Biochemist: The target is a DUF2769 domain-containing protein from Methanomicrobiales.

Target sequence: MDKFEQFAQDLMQMPLAARIDALKAERAKCICMNCPTYTKCAENFDQGFFCFTGMSIICIDHEVECLCPKCPVPQDTGLKHTAFYCTRGNEKERRYDQSLAGKEK

Starting minibinder: PSLEEVAERVARLAEEKGERRLMRRLYRHLVFNFLPDEEDEEFMKHSENPNEKHLLRLFRRIIKIGDEEEKREFRKILEIVLEHLESQ

Backbone model:
């Protein structure tokens, strides 16, 4: 079990209020709004924290540059897919897809 | 309007407008953010090209199992998507 799996397991065992607070604390560190890939559409809808909330469904569809390597959130939470969560999916979705690719072999 | 009514309108408009990429992105986003991990394999069978019926089944499942906060977040997502669909 890696750091992200432990973090996710810990969240699932928290009461709802504590879980919301923990995620808000991590979201407060988010720098997605400063990223060149971030768009005005995303800002208007207050989108962010894509490594957990998942890809921007309608607002971000082009990759320019990614600041995730410099963001504290992936480091704090043990994320392994270190770029472009906003266009490619959150950590959980990307881990799922990775596991399917392994099974095909 | 009720959460169910918003969900039904999103699925219908997305299908009517042929929004295949949006439907795929919305479907996958919701599976990984709103369903228990145990249900992923069942719902992901339709994840590459979900149609209106697949979306409605997923939306109804989320409404059935979601707590107050999860349903509030789900509604926000649906309203953003609905605004987009209606603006075209």
């Amino acid at each position: 079990m890696d750091k992200f799996e432990q973090f996710a397991q810990d969240l699932m065992q928290m009461p709802l209020a504590a879980r919301i607070d923990a995620l808000k604390a991590e979201r407060a560190k988010c720098i997605c709004m400063n990223c060149p890939t971030y768009t005005k559409c995303a800002e208007n809808f207050d989108q962010g924290f894509f490594c957990f909330t998942g890809m921007s469904i309608i607002c971000i569809d082009h990759e320019v540059e990614c600041l995730c390597p410099k963001c504290p959130v992936p480091q704090d939470t043990g994320l392994k897919h270190t770029a472009f969560y906003c266009t490619r999916g959150n950590e959980k979705e990307r881990r799922y897809d990775q596991s399917l690719a392994g099974k095909e072999k | 309007p009720s959460l169910e009514e918003v969900a039904e309108r999103v699925a219908r408009l997305a299908e009517e407008k042929g929004e295949r990429r949006l439907m795929r992105r919305l479907y996958r986003h919701l599976v990984f953010n709103f369903l228990p991990d145990e249900e992923d394999e069942e719902f992901m069978k339709h994840s590459e090209n979900p149609n209106e019926k697949h979306l409605l089944r997923l939306f109804r499942r989320i409404i059935k199992i979601g707590d107050e906060e999860e349903k509030r977040e789900f509604r926000k997502i649906l309203e953003i998507v609905l605004e987009h669909l209606e603006s075209q």

Structural biologist: All structures and binding outcomes here are computed predictions, not measurements.

Biochemist: Binder R21, in helix 2, grazes target D61. Is R21N a gain, a loss or neutral?

Structural biologist: Neutral for predicted binding. N21 makes no lasting target contact, so the arginine probably contributes little. The starting design remains the incumbent, our best so far.

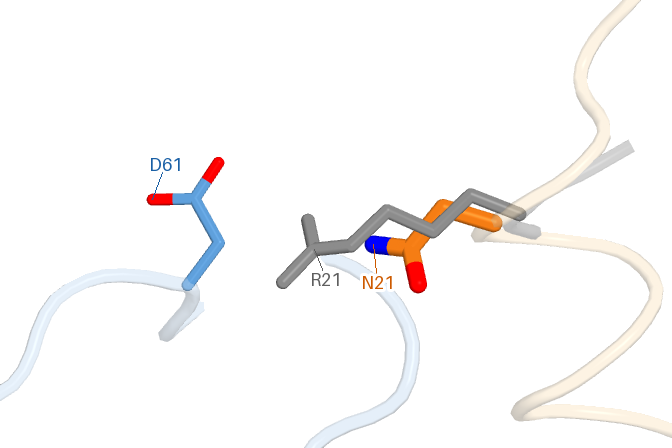
R21N near target D61, with the old side chain gray, the new orange and target residues blue. Each close-up shows one of several predicted models, with close polar atoms joined by dashes; some don't hold up in repeat predictions, and the text doesn't count them.

Biochemist: Binder L26, in helix 2, rests against target I57, which V81 in helix 5 only brushes. Does L26V+V81I reduce the binder's hold?

Structural biologist: No, the predicted hold is about the same, and the incumbent stays. V26 nearly loses I57 while I81 settles against it, so the substitutions may offset each other.

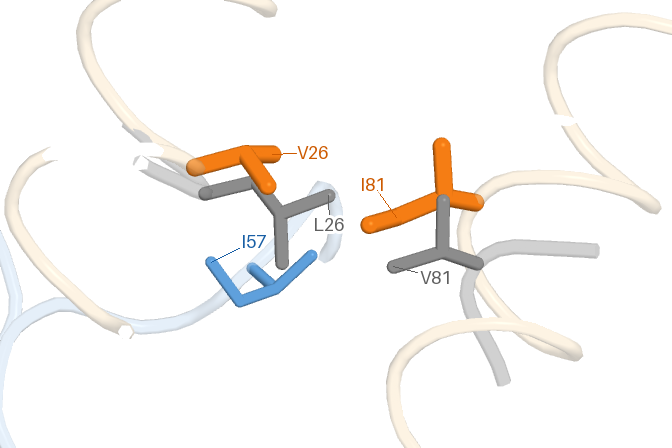
L26V+V81I around target I57.

Biochemist: Binder L26 meets target I57, and I80 in helix 5 meets target F45 and I58. How does L26F+I80K affect affinity?

Structural biologist: No discernible effect is predicted, so neither is kept. F26 still contacts I57. K80 loses I58 but lies against F45 and hydrogen-bonds to its backbone, perhaps compensating.

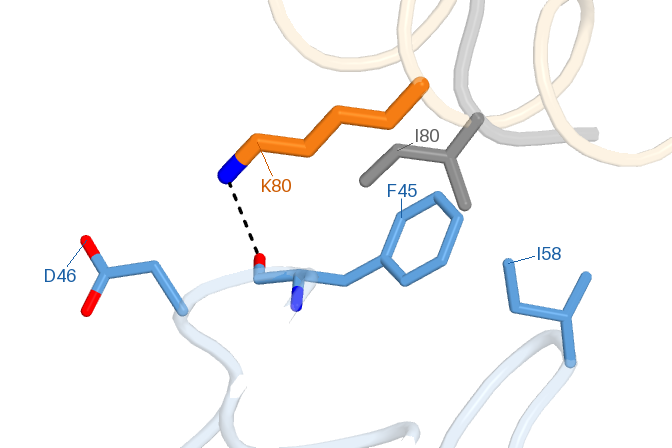
I80K with target F45, D46 and I58.

Biochemist: Binder D40, in helix 3, skims target K92 and Y96. Would D40I mature affinity?

Structural biologist: Yes, predicted affinity improves, and this variant becomes the incumbent. I40 packs against Y96, whose aromatic ring probably suits a hydrocarbon neighbor better than a carboxylate, which is costly to strip of water.

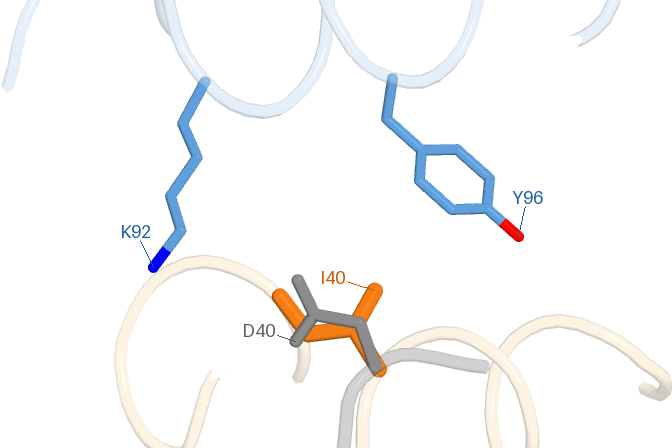
D40I beside target K92 and Y96.

Biochemist: Binder M44, in helix 3, also leans on target Y96. Does M44W tighten or loosen the modelled complex?

Structural biologist: It loosens it, so M44 stays. W44 reaches target Y96, D97 and L100, but binder H29 and N33 lose hydrogen bonds to the target backbone. The bulky indole may unsettle helix 2.

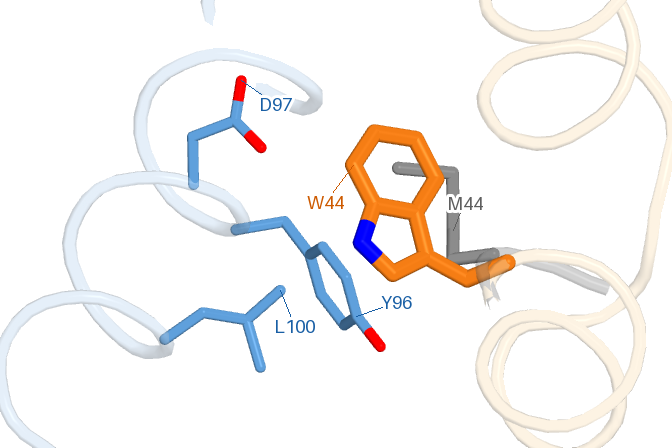
M44W with target Y96, D97 and L100.

Biochemist: Does L26P, at the binder's contact with target I57, compromise binding relative to the incumbent?

Structural biologist: Yes, predicted binding suffers, and L26 stays. P26 hardly reaches I57, and binder L22 loses target I58. Proline lacks a backbone amide hydrogen and probably distorts helix 2.

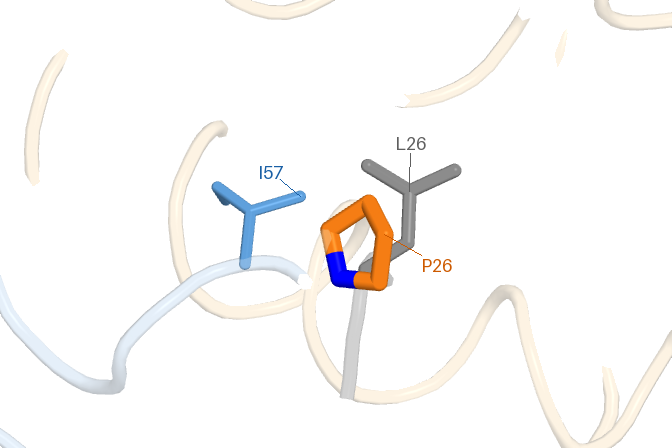
L26P beside target I57.

Biochemist: Binder D37, in helix 3, forms a salt bridge with target K92. Is D37Q a gain, a loss or neutral?

Structural biologist: Neutral in the prediction, so the incumbent stands. Q37 only brushes K92. The bridge seems dispensable, perhaps because water competes for both charges.

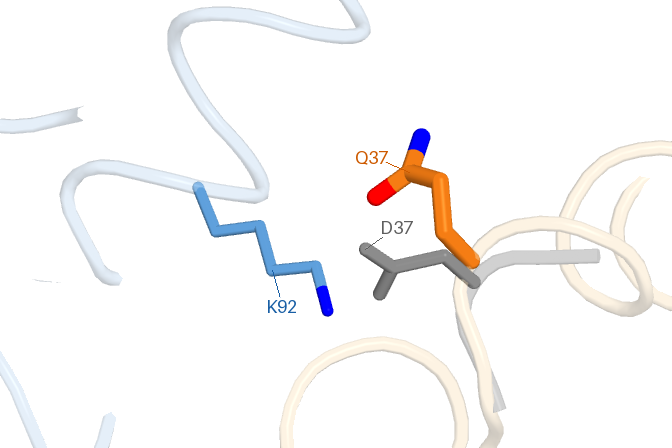
D37Q beside target K92.

Biochemist: Binder F32, in helix 2, sits against K92, E93 and Y96 on a target helix. Does F32H reduce the hold?

Structural biologist: Yes, the predicted hold is reduced, so F32 stays. H32 touches E93 and Y96 and makes a backbone hydrogen bond to K92, but no longer packs against it. The smaller, more polar ring probably fits less well.

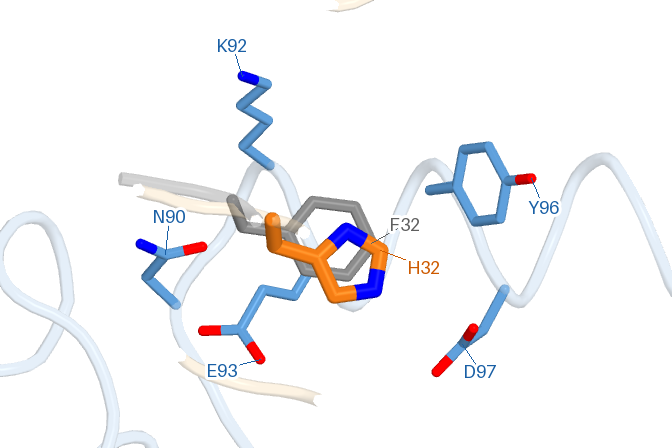
F32H among target N90, K92, E93, Y96 and D97.

Biochemist: Binder L22, in helix 2, contacts target I58, and binder M44 contacts target Y96. Evaluate L22V+M44W for affinity.

Structural biologist: Predicted affinity decreases, and both are dropped. V22 keeps I58, while W44 again spans target Y96, D97 and L100 as helix 2 sheds contacts. Tryptophan is unfavorable alone and could explain the result; valine's effect is not isolated.

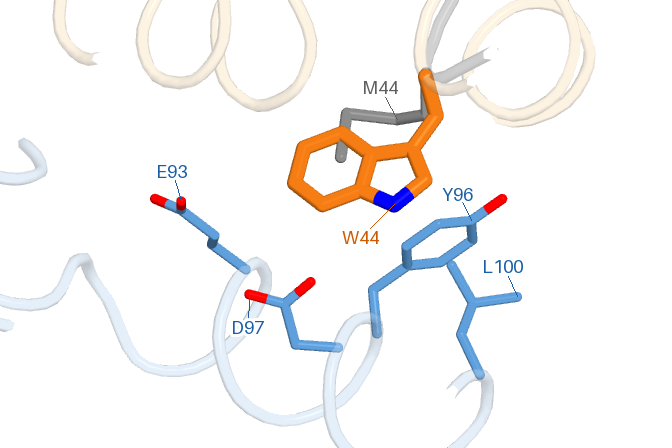
M44W with target E93, Y96, D97 and L100.

Biochemist: Would F32Y, adding a hydroxyl to the binder ring facing target K92, E93 and Y96, mature affinity?

Structural biologist: No, it erodes predicted affinity and is set aside. Y32 hydrogen-bonds to target D97 but stops packing against K92, and binder R28 loses its salt bridge to E93. Accommodating the hydroxyl apparently costs more than it returns.

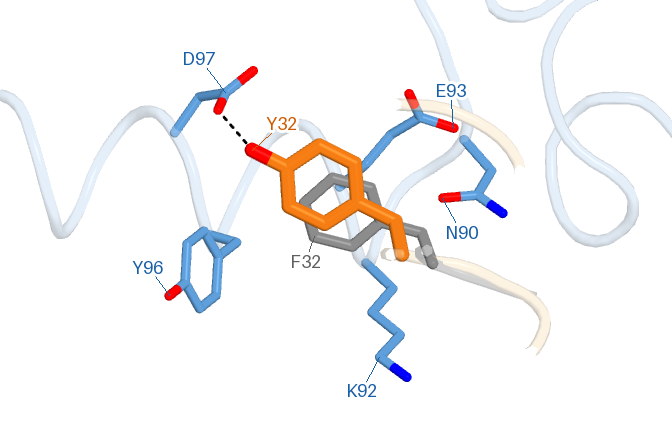
F32Y among target N90, K92, E93, Y96 and D97.

Biochemist: Binder F32 and I40 both touch target Y96. Does F32K+I40D tighten or loosen the complex?

Structural biologist: It loosens the modelled complex greatly, so the incumbent stands. K32 forms a salt bridge with target D97, but binder R28 loses its bridge to target E93, and D40 scarcely meets Y96. Both substitutions probably hurt by putting charge where nonpolar packing is preferred, though their shares are unknown.

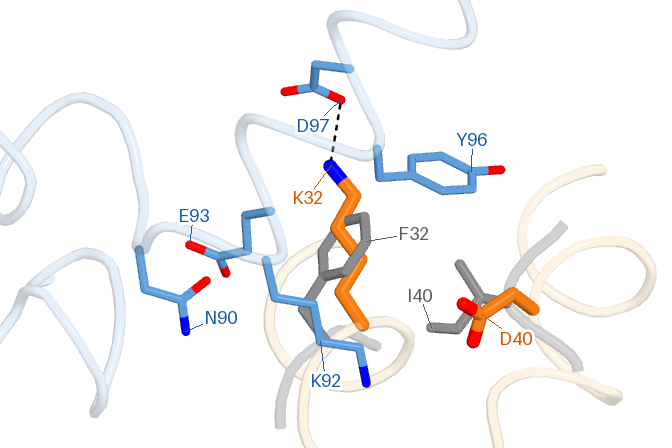
F32K+I40D among target N90, K92, E93, Y96 and D97.

Biochemist: Does F32E, replacing that same ring against target K92, E93 and Y96, compromise binding?

Structural biologist: Yes, predicted binding is far weaker, and F32 stays. E32 still touches E93 and Y96, but brings negative charge close to target E93 and D97. Repulsion probably compounds the loss of the ring.

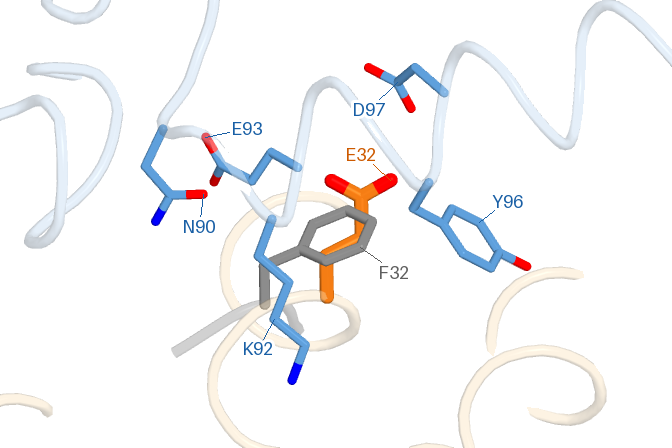
F32E among target N90, K92, E93, Y96 and D97.

Biochemist: Binder L26 rests on target I57, while E83 in helix 5 grazes target F45. How would you label L26P+E83R: gain, loss or neutral?

Structural biologist: A predicted loss, so neither is kept. R83 lies against F45 and P26 retains I57, yet binder L22 again loses target I58. Since L26P is unfavorable alone, helix distortion is the likely cause.

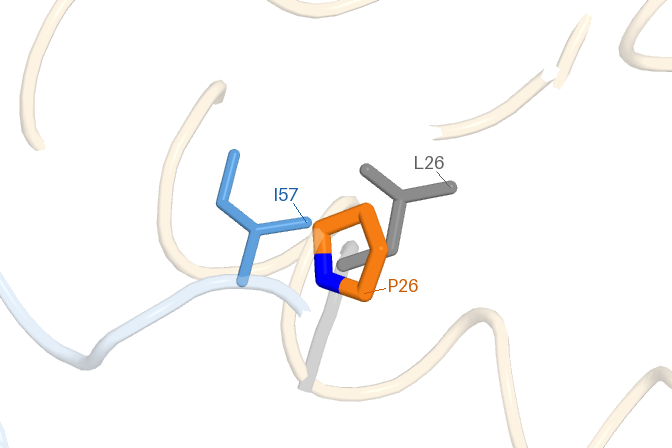
L26P next to target I57.

Biochemist: Binder L22 and I80 share target I58, and I80 also meets target F45. Does L22I+I80M reduce the hold?

Structural biologist: No, the predicted hold becomes firmer, and both join I40 in the incumbent. I22 keeps I58, while M80 reaches target I57 as well as F45 and I58. Flexible methionine may fit this hydrophobic patch better, but neither substitution is tested alone.

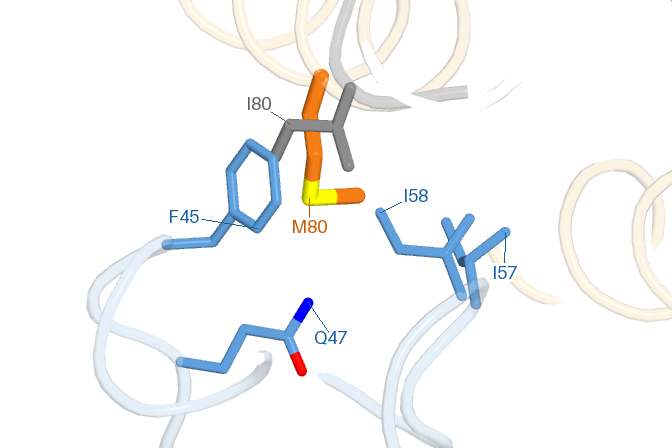
I80M with target F45, Q47, I57 and I58.

Biochemist: In binder helix 5, R72 has no stable target contact, and E83 now rests against target F45. What does R72K+E83K do to affinity?

Structural biologist: Nothing discernible in the prediction, so the incumbent stays. K72 likewise finds no partner, and K83 keeps F45. That contact probably uses the side chain's methylene groups, whatever the charge at its tip.

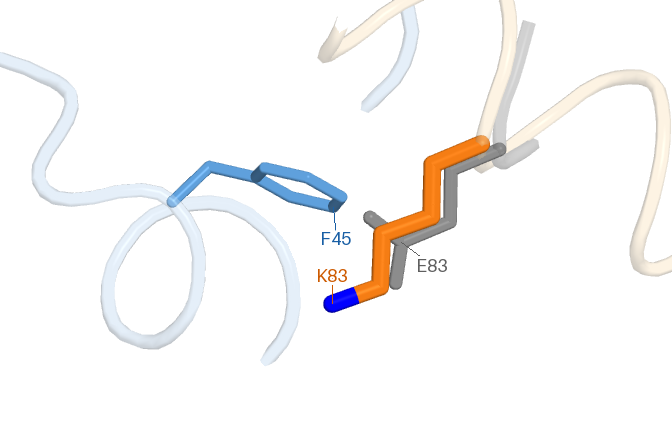
E83K beside target F45.

Biochemist: Binder H29, in helix 2, touches target I57 and hydrogen-bonds to the backbone of target T53. Binder E41, in helix 3, skims target Y96. Would H29V+E41D mature affinity?

Structural biologist: Yes, predicted affinity rises, and both enter the incumbent. V29 gives up the hydrogen bond and nestles against target G54, M55 and I57. D41 packs against Y96 and hydrogen-bonds to it, while binder E69 gains contact with target L16 and I20. A closer fit to the loop, the new bond or both could be responsible.

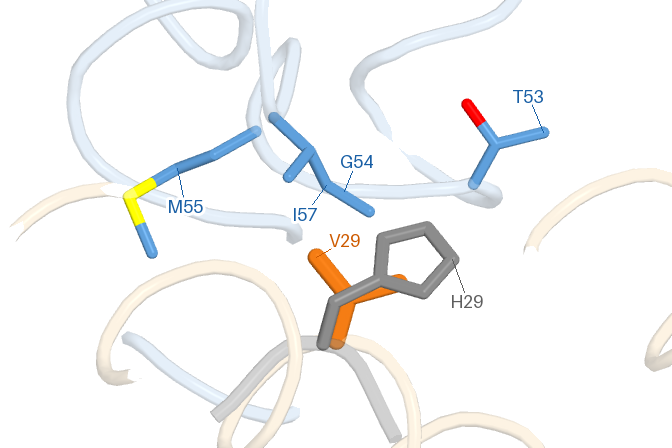
H29V with target T53, G54, M55 and I57.

Biochemist: Which design is best overall?

Structural biologist: The one carrying L22I+H29V+D40I+E41D+I80M. It is predicted to bind far better than the start, with a confidently modelled interface.

Its sequence: PSLEEVAERVARLAEEKGERRIMRRLYRVLVFNFLPDEEIDEFMKHSENPNEKHLLRLFRRIIKIGDEEEKREFRKILEMVLEHLESQ

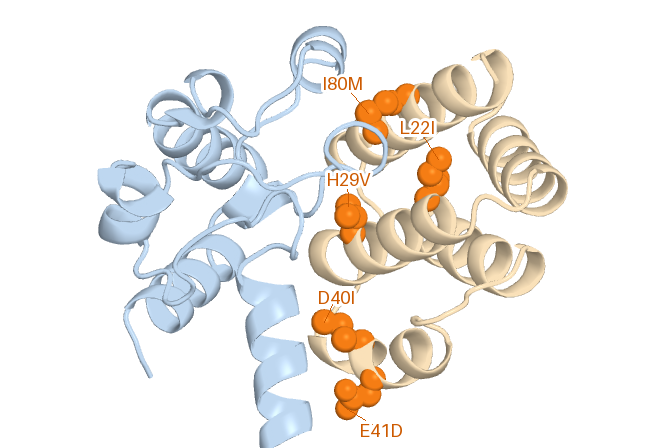
The final complex, target pale blue and binder pale orange, with side chains that differ from the start as orange spheres.

Biochemist: What does this target want from a binder?

Structural biologist: The predictions favor nonpolar packing on two patches. The target loop from G54 to I58, together with F45, takes hydrophobic side chains: binder I22, L26, V29 and M80. The target helix bearing K92, E93 and Y96 takes binder F32, I40 and M44, with phenylalanine preferred over every alternative tried at 32.

Polar contacts accompany both patches. Binder R25 and N33 hydrogen-bond to the target backbone, binder D41 to target Y96, and binder R28 pairs with target E93 and D97. Binder positions 21, 37 and 83 tolerate the charge changes tried.

The predictions disfavor proline at binder position 26, polar or charged replacements at 32, aspartate at 40 and tryptophan at 44, even where a substitution adds contacts of its own.